Q: A tryptophan sits in a loop crowded with acidic residues on our target, a DUF1871 family protein from Gammaproteobacteria. The binder is a nanobody, numbered sequentially along its chain rather than by an antibody scheme.

The target is: MEAKERKLFKEIASILWNDWDPIGVNDGENEWNDEYDSYVPHIFRLVLEGKDASRIALYLSSTIEQSIGLSAYPQHDLKVANKIVEAKVRIFG

The starting nanobody is: EVQLVESGGGLVQPGGSLRLSCAASGFTFSIKVMSWVRQAPGKGLEWVATIRFDRNHIDYVDSVKGRFTISRDNAKKSLYLQMNSLRAEDTAVYYCARIESLRRPYLYRGQGTLVTVSS

This is the structural model for those sequences.
């Protein structure tokens, strides 16, 4: 994996923990900051394939409902997806 | 020390109601995701309901939707489960759980309160 790809991969993980957090467990004290790391590889692939924020947000929302088993926040998921796409643009620039 | 103490269990007939309570101490209750989980005799833990700290995000397992209501009172550091239209399959020890991870949702839970639904 190239340096820009490694940086993006790590930044997606950080965005999922700090900005997405669909179960609401990042309270500034929780050290299980790898809770969402299993979702990073698929999101990374979508971003490298050039999918837009709307498509990435659909994956985030579907993951909340189908894999996590909670109600999705589509508007929040879109904001998170935009941050992910912006990170790719910034890193690959 | 983190403590969670469940109460309100008992014996009830099918169709009856119970209200479970959980008293929390030793942590900042108002910022934590809280859940009810249950364990039927001889079975593993089953997730029942979750309420996030903002109280607008509530989720239930399909089998209890429309019958059970989770709520919280952050000022009293208390979690509640109103159980209506109880069925035999709801028989279990019910636990109040503080969620830090979906991989270990029962890491911080009390000793439980027994609910028995029987004729």
């Amino acid at each position: 994996m190239e340096a820009k790809e490694r940086k993006l991969f790590k930044e997606i993980a950080s965005i999922l923990w700090n900005d997405w957090d669909p179960i609401g467990v990042n309270d500034g004290e929780n050290e299980w900051n790898d809770e969402y790391d299993s979702y990073v590889p698929h999101i990374f692939r979508l971003v490298l394939e050039g999918k837009d924020a709307s498509r990435i947000a659909l994956y985030l929302s579907s993951t909340i409902e189908q894999s996590i088993g909670l109600s999705a926040y589509p508007q929040h998921d879109l904001k998170v997806a935009n941050k992910i796409v912006e990170a790719k643009v910034r890193i690959f620039g | 020390e983190v403590q969670l103490v469940e109460s309100g269990g008992g014996l009830v007939q099918p169709g009856g109601s119970l209200r479970l309570s959980c008293a929390a101490s030793g942590f900042t209750f108002s910022i934590k995701v809280m859940s009810w989980v249950r364990q039927a005799p001889g079975k593993g833990l089953e997730w029942v309901a979750t309420i996030r700290f903002d109280r607008n995000h509530i989720d239930y397992v399909d089998s209890v939707k429309g019958r059970f209501t989770i709520s919280r009172d952050n000022a009293k550091k208390s979690l509640y489960l109103q159980m209506n239209s109880l069925r035999a399959e709801d028989t279990a020890v019910y636990y109040c759980a503080r969620i830090e991870s979906l991989r270990r949702p029962y890491l911080y839970r009390g000793q439980g309160t027994l609910v028995t639904v029987s004729s």

What kind of evidence do we have?

A: Every structure and outcome here is inferred by computation, and none is measured.

Q: The first variant is P105G, in the nanobody's CDR3. What does the proline touch, and how does the swap fare?

A: Its contacts are unknown, since the starting design cannot be placed reliably on the target. The variant ranks better and becomes the current lead. G105 makes no lasting target contact, so the benefit may come from freeing the CDR3 backbone to adopt a shape that proline's ring restricts.

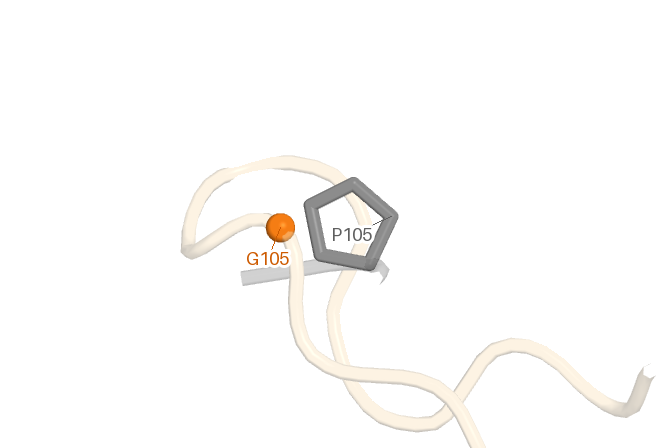
Close-up of P105G, with no target residue near enough to draw; close-ups show the old side chain in gray, the new in orange and target residues in blue. Only one of the repeated predictions is pictured each time, with dashes for its possible hydrogen bonds; the text counts only contacts that most of the models share.

Q: What about L102K, also in CDR3?

A: L102 rests against the target's I23 and I68, and its backbone hydrogen-bonds to target E35. The swap ranks far worse, and the nanobody no longer has a dependable placement. Although the site is acidic, this spot is hydrophobic and probably a poor home for a charge.

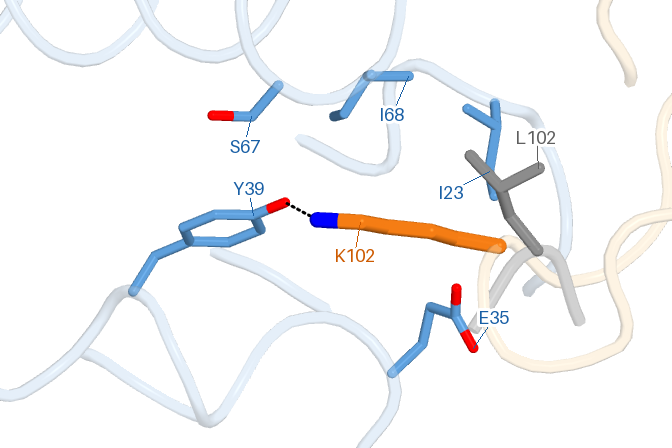
L102K, with target I23, E35, Y39, S67 and I68.

Q: And H57F, in CDR2?

A: H57 lies against target S71 and Y73. With phenylalanine, the design ranks worse. F57 touches only S71, and the binder's D59 loses its contact with target L70, suggesting that the larger, nonpolar ring disturbs the fit along this target loop.

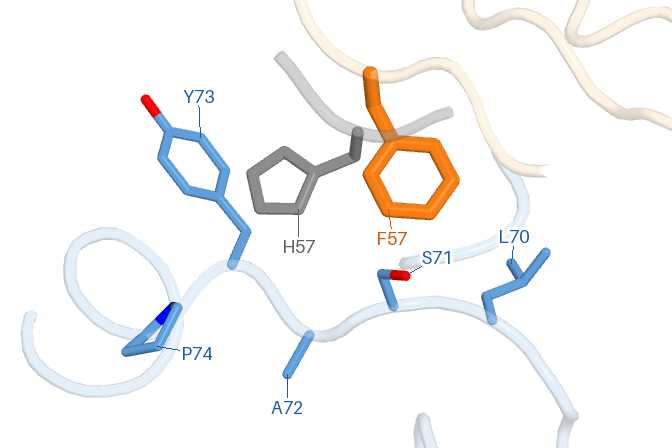
H57F beside the target stretch from L70 to P74.

Q: What does V33T do in CDR1?

A: V33 makes a hydrophobic contact with target I23. This variant ranks far better and takes over as the current lead. Threonine has nearly valine's shape, but carries a hydroxyl, and T33 hydrogen-bonds to the backbone of target G24.

The nanobody also shifts. Its I31 now touches target E29, its K32 forms a salt bridge with E29, and its framework W47 meets target L70. Binder T50 leaves L70, and binder E100 gives up a hydrogen bond to target N30. The new bond plausibly anchors a more favorable arrangement overall.

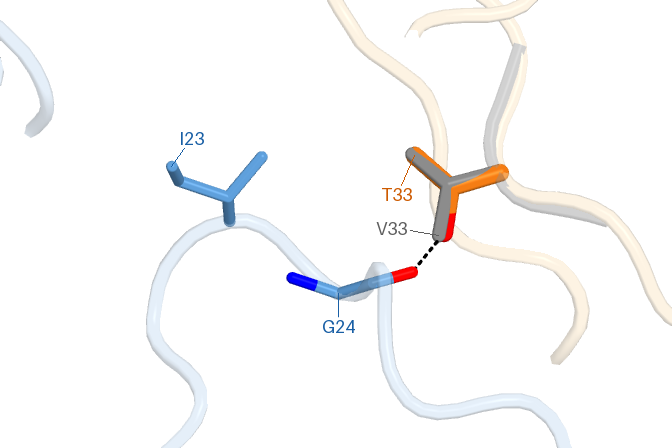
V33T near target I23 and G24, with the old binder overlaid on the new pose.

Q: Suppose L102K is made again, now with T33 present?

A: Here L102 touches target I23 and keeps its backbone bond to target E35. Lysine again ranks far worse and leaves no convincing placement. The apparent preference for a nonpolar side chain survives the shift.

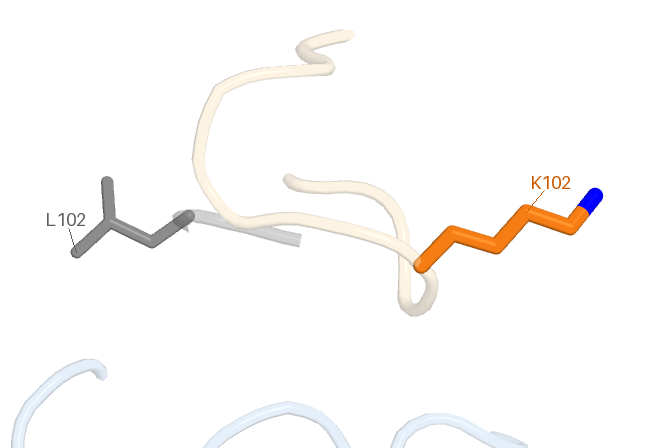
L102K with the old binder overlaid on the new pose, and no target residue near enough to draw.

Q: What happens with T33S?

A: T33 supplies the hydrogen bond to the target's G24 backbone. Serine ranks worse, although it makes the same bond. Valine lacks the hydroxyl and serine lacks the methyl, so the position seems to favor having both, perhaps because branching holds the hydroxyl in place.

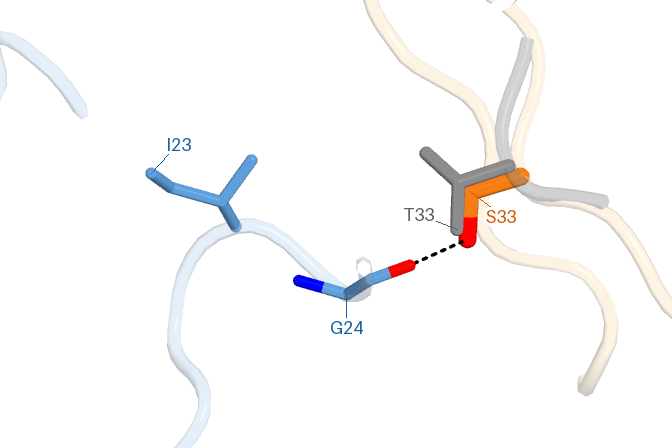
T33S, with target I23 and G24.

Q: Next door on the binder, how does K32N fare?

A: K32 lies along target D27 and forms salt bridges with both D27 and E29. The result ranks far worse. N32 only grazes D27, and binder I31 loses target E29, though binder T33 gains packing against target G24. A short, neutral amide presumably cannot replace a long, positive side chain between two carboxylates.

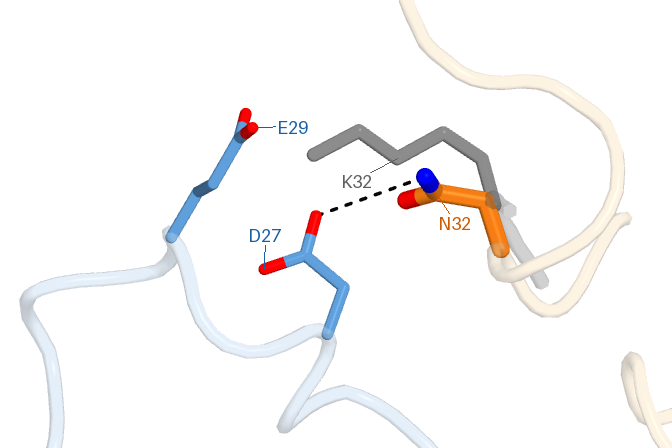
K32N, with target D27 and E29.

Q: Back in CDR2, what about R52H?

A: R52 hydrogen-bonds to the backbone of target D21. Histidine ranks worse. It merely brushes target I23 and G24, and is probably too short to reach arginine's partner.

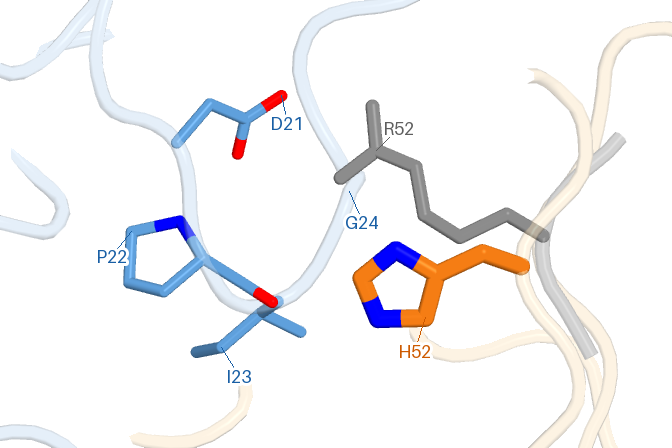
R52H beside target D21, P22, I23 and G24.

Q: E100L removes a negative charge from CDR3. What follows?

A: E100 bonds to target N30 through its own backbone. The variant ranks about the same, so the current lead keeps glutamate. L100 retains that bond, as a backbone interaction allows. Binder R55 gains contact with target H76 and binder R98 pairs with target D27, while binder I31 loses target E29. These changes may roughly cancel.

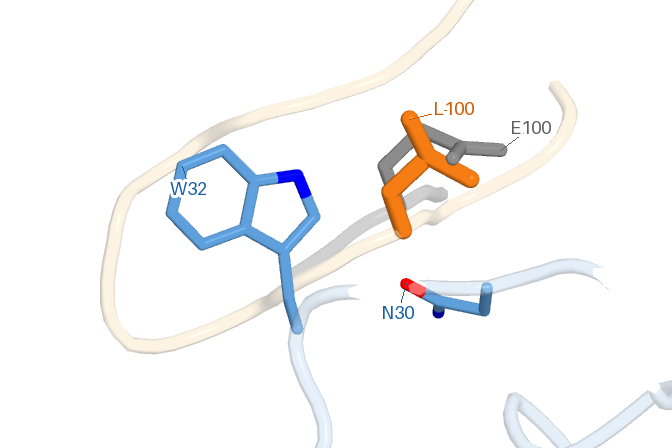
E100L, with target N30 and W32.

Q: And S101R, one position along?

A: S101 sits against the target's loop tryptophan, W32, and hydrogen-bonds to target E35. Arginine ranks far worse, with no reliable placement left. The likely trouble is bulk: nearby acids are of little use if the side chain has no room.

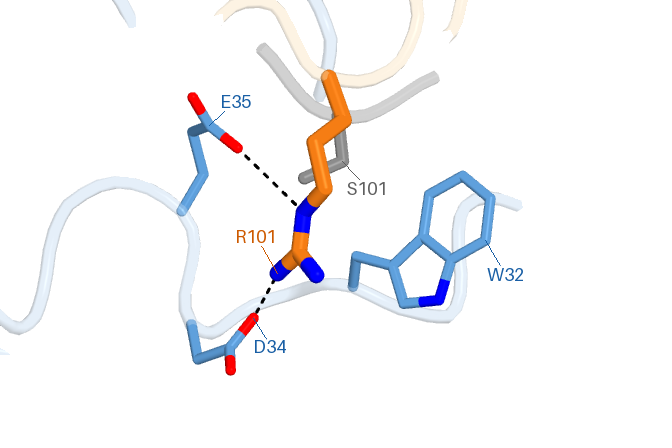
S101R, with target W32, D34 and E35.

Q: How does E100N compare with the current lead?

A: E100, as before, has only its backbone bond to target N30. This swap ranks far worse. N100 keeps the bond and binder T33 gains packing against target G24, but binder R103 loses its hydrogen bond to the target's D34 backbone. Since leucine is tolerated, lost charge alone is an unlikely cause. Asparagine may instead alter the shape of CDR3.

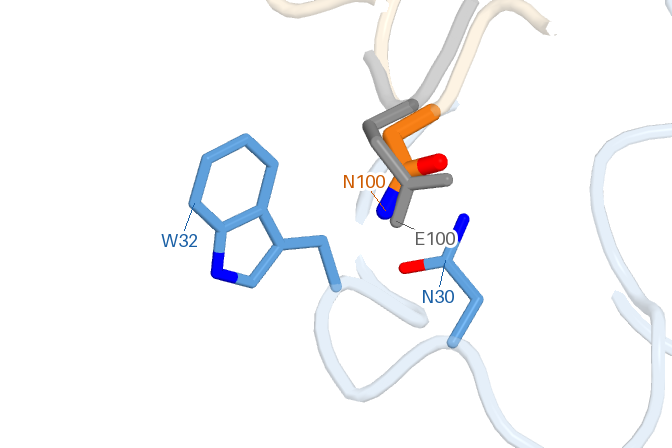
E100N, with target N30 and W32.

Q: What does R104F do in that same loop?

A: R104 leans on target W32 and forms a salt bridge with target D34. The phenylalanine variant ranks far worse. F104 still meets W32, but the bridge is gone. Binder E100 also ends up near the like-charged target D27, and binder H57 loses target Y73. Covering the tryptophan seems insufficient without the charge pairing.

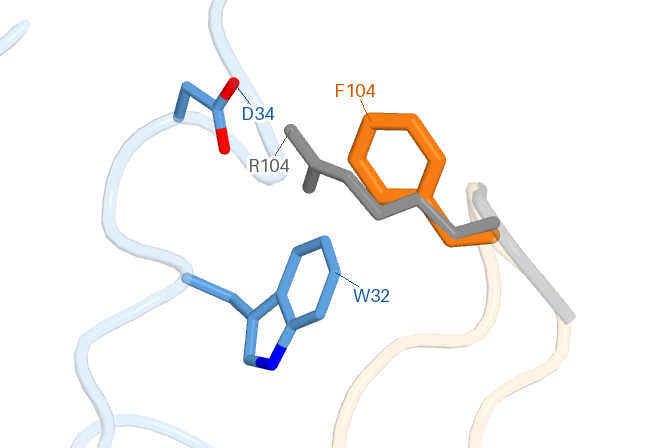
R104F, with target W32 and D34.

Q: Returning to CDR2, what about R52V?

A: R52 reaches the target's D21 backbone with a hydrogen bond. Valine ranks far worse and holds no stable target contact. Binder T33 gains a bond to the backbone of target I23, and binder H57 gains packing and a hydrogen bond at target S71, but binder W47 loses target L70. Together with histidine, this suggests that the position needs a long hydrogen-bond donor.

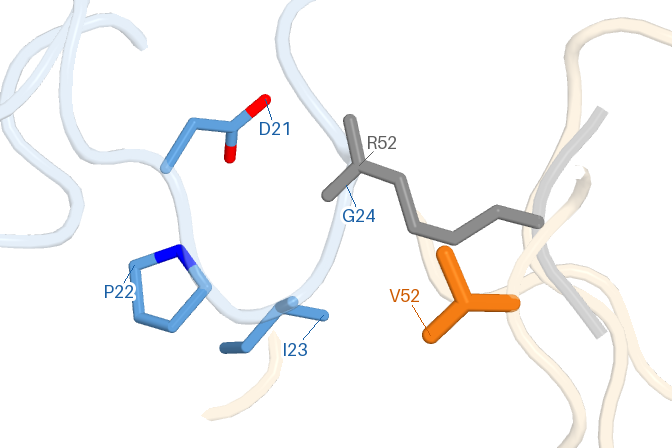
R52V beside target D21, P22, I23 and G24.

Q: How does I58Y, also in CDR2, turn out?

A: I58 has no consistent contact with the target. The variant ranks better and becomes the current lead. Y58 has no such contact either, but binder R55 now rests against target H76. The effect may be indirect, through the set of CDR2. The contacts do not fully explain it, since E100L gains the same contact with no net benefit.

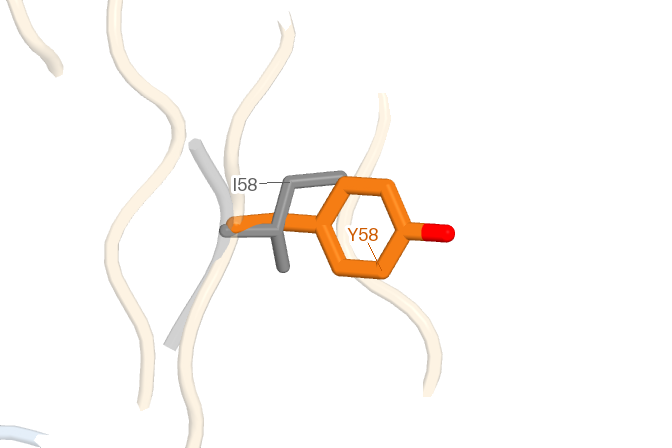
I58Y, with no target residue near enough to draw.

Q: Y106F removes a hydroxyl in CDR3. Does that matter?

A: Y106 lies against target W32. The ranking is essentially unchanged, and tyrosine stays. F106 touches W32 too, so the hydroxyl appears to contribute little.

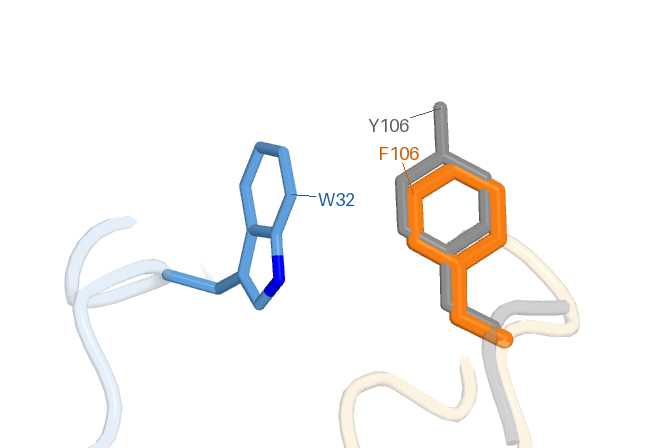
Y106F, with target W32.

Q: And Y106R?

A: Starting from the same tyrosine contact with target W32, this one ranks worse. R106 still reaches the tryptophan, so the contacts alone give no explanation. Given that phenylalanine is tolerated, an aromatic ring probably fits here better than a flexible, charged chain.

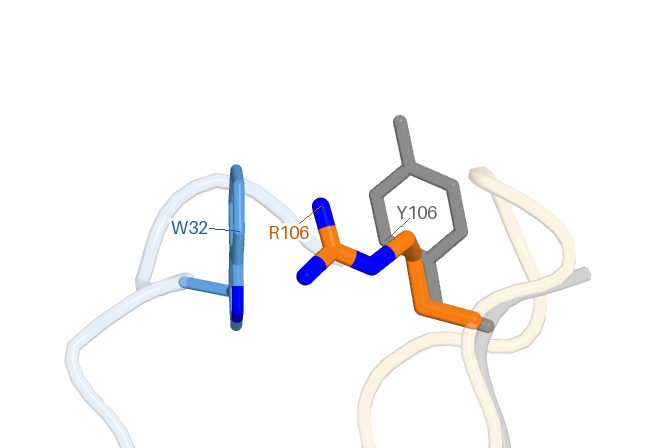
Y106R, with target W32.

Q: What comes of S101N?

A: S101 has its contact with target W32 and its hydrogen bond to target E35. Asparagine ranks far worse. N101 still touches W32 and bonds to that residue's backbone and to target D34, but the E35 bond is gone, as is binder R103's bond to the D34 backbone. As with arginine, a larger side chain seems to upset a close fit, despite the new hydrogen bonds.

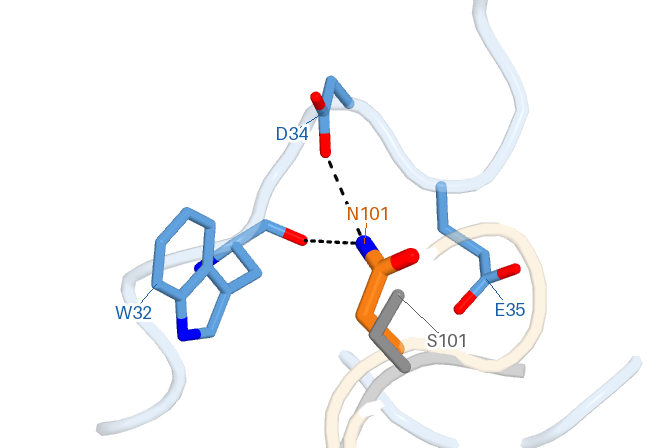
S101N, with target W32, D34 and E35.

Q: What about R103E in CDR3?

A: R103 hydrogen-bonds to the backbone of target D34, lies against target E35, and bonds to E35 through its own backbone. The swap ranks far worse. E103 keeps only the backbone bond to E35. Glutamate cannot donate hydrogen bonds as arginine's side chain does, and the neighboring target acids probably repel it.

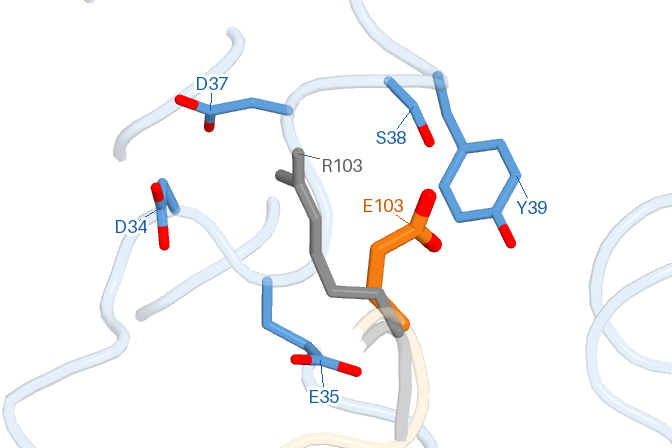
R103E, with target D34, E35, D37, S38 and Y39.

Q: Which design comes out best overall?

A: The one carrying V33T/I58Y/P105G. It ranks far better than the start, and its interface is predicted with confidence.

Its sequence is: EVQLVESGGGLVQPGGSLRLSCAASGFTFSIKTMSWVRQAPGKGLEWVATIRFDRNHYDYVDSVKGRFTISRDNAKKSLYLQMNSLRAEDTAVYYCARIESLRRGYLYRGQGTLVTVSS

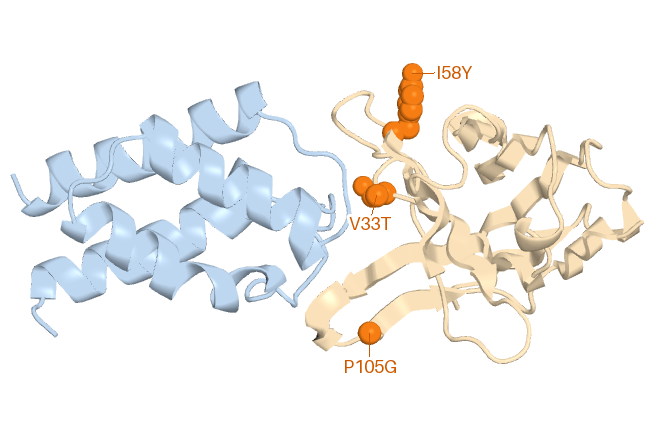
The whole final complex, with the target in pale blue, the binder in pale orange and side chains that differ from the start as orange spheres.

Q: So what does this target want from a binder?

A: The predictions favor a CDR3 fitted closely around target W32, D34 and E35. On the binder, that means a small serine at 101, a hydrophobic leucine at 102 against target I23, arginines at 103 and 104 to engage D34 and E35, and an aromatic ring at 106.

In CDR1 they favor lysine at 32, bridging target D27 and E29, and threonine at 33, bonding to the target's G24 backbone. In CDR2 they favor arginine at 52, which in the final model reaches the backbones of target D21 and P22. Binder R55 also engages target D19, W20 and H76, while binder W47 and D59 cover target L70, though no swap tests those three positions. Glycine at binder position 105 and tyrosine at 58 are favored even without steady target contact.

The predictions disfavor enlarging binder S101, putting lysine at 102, shortening K32 or R52, giving up the arginines at 103 and 104, and placing asparagine at 100 or phenylalanine at 57. Adding positive charge simply because the target is acidic ranks worse at 101, 102 and 106. Charge is expected to help binding where the side chain has both room and a specific partner.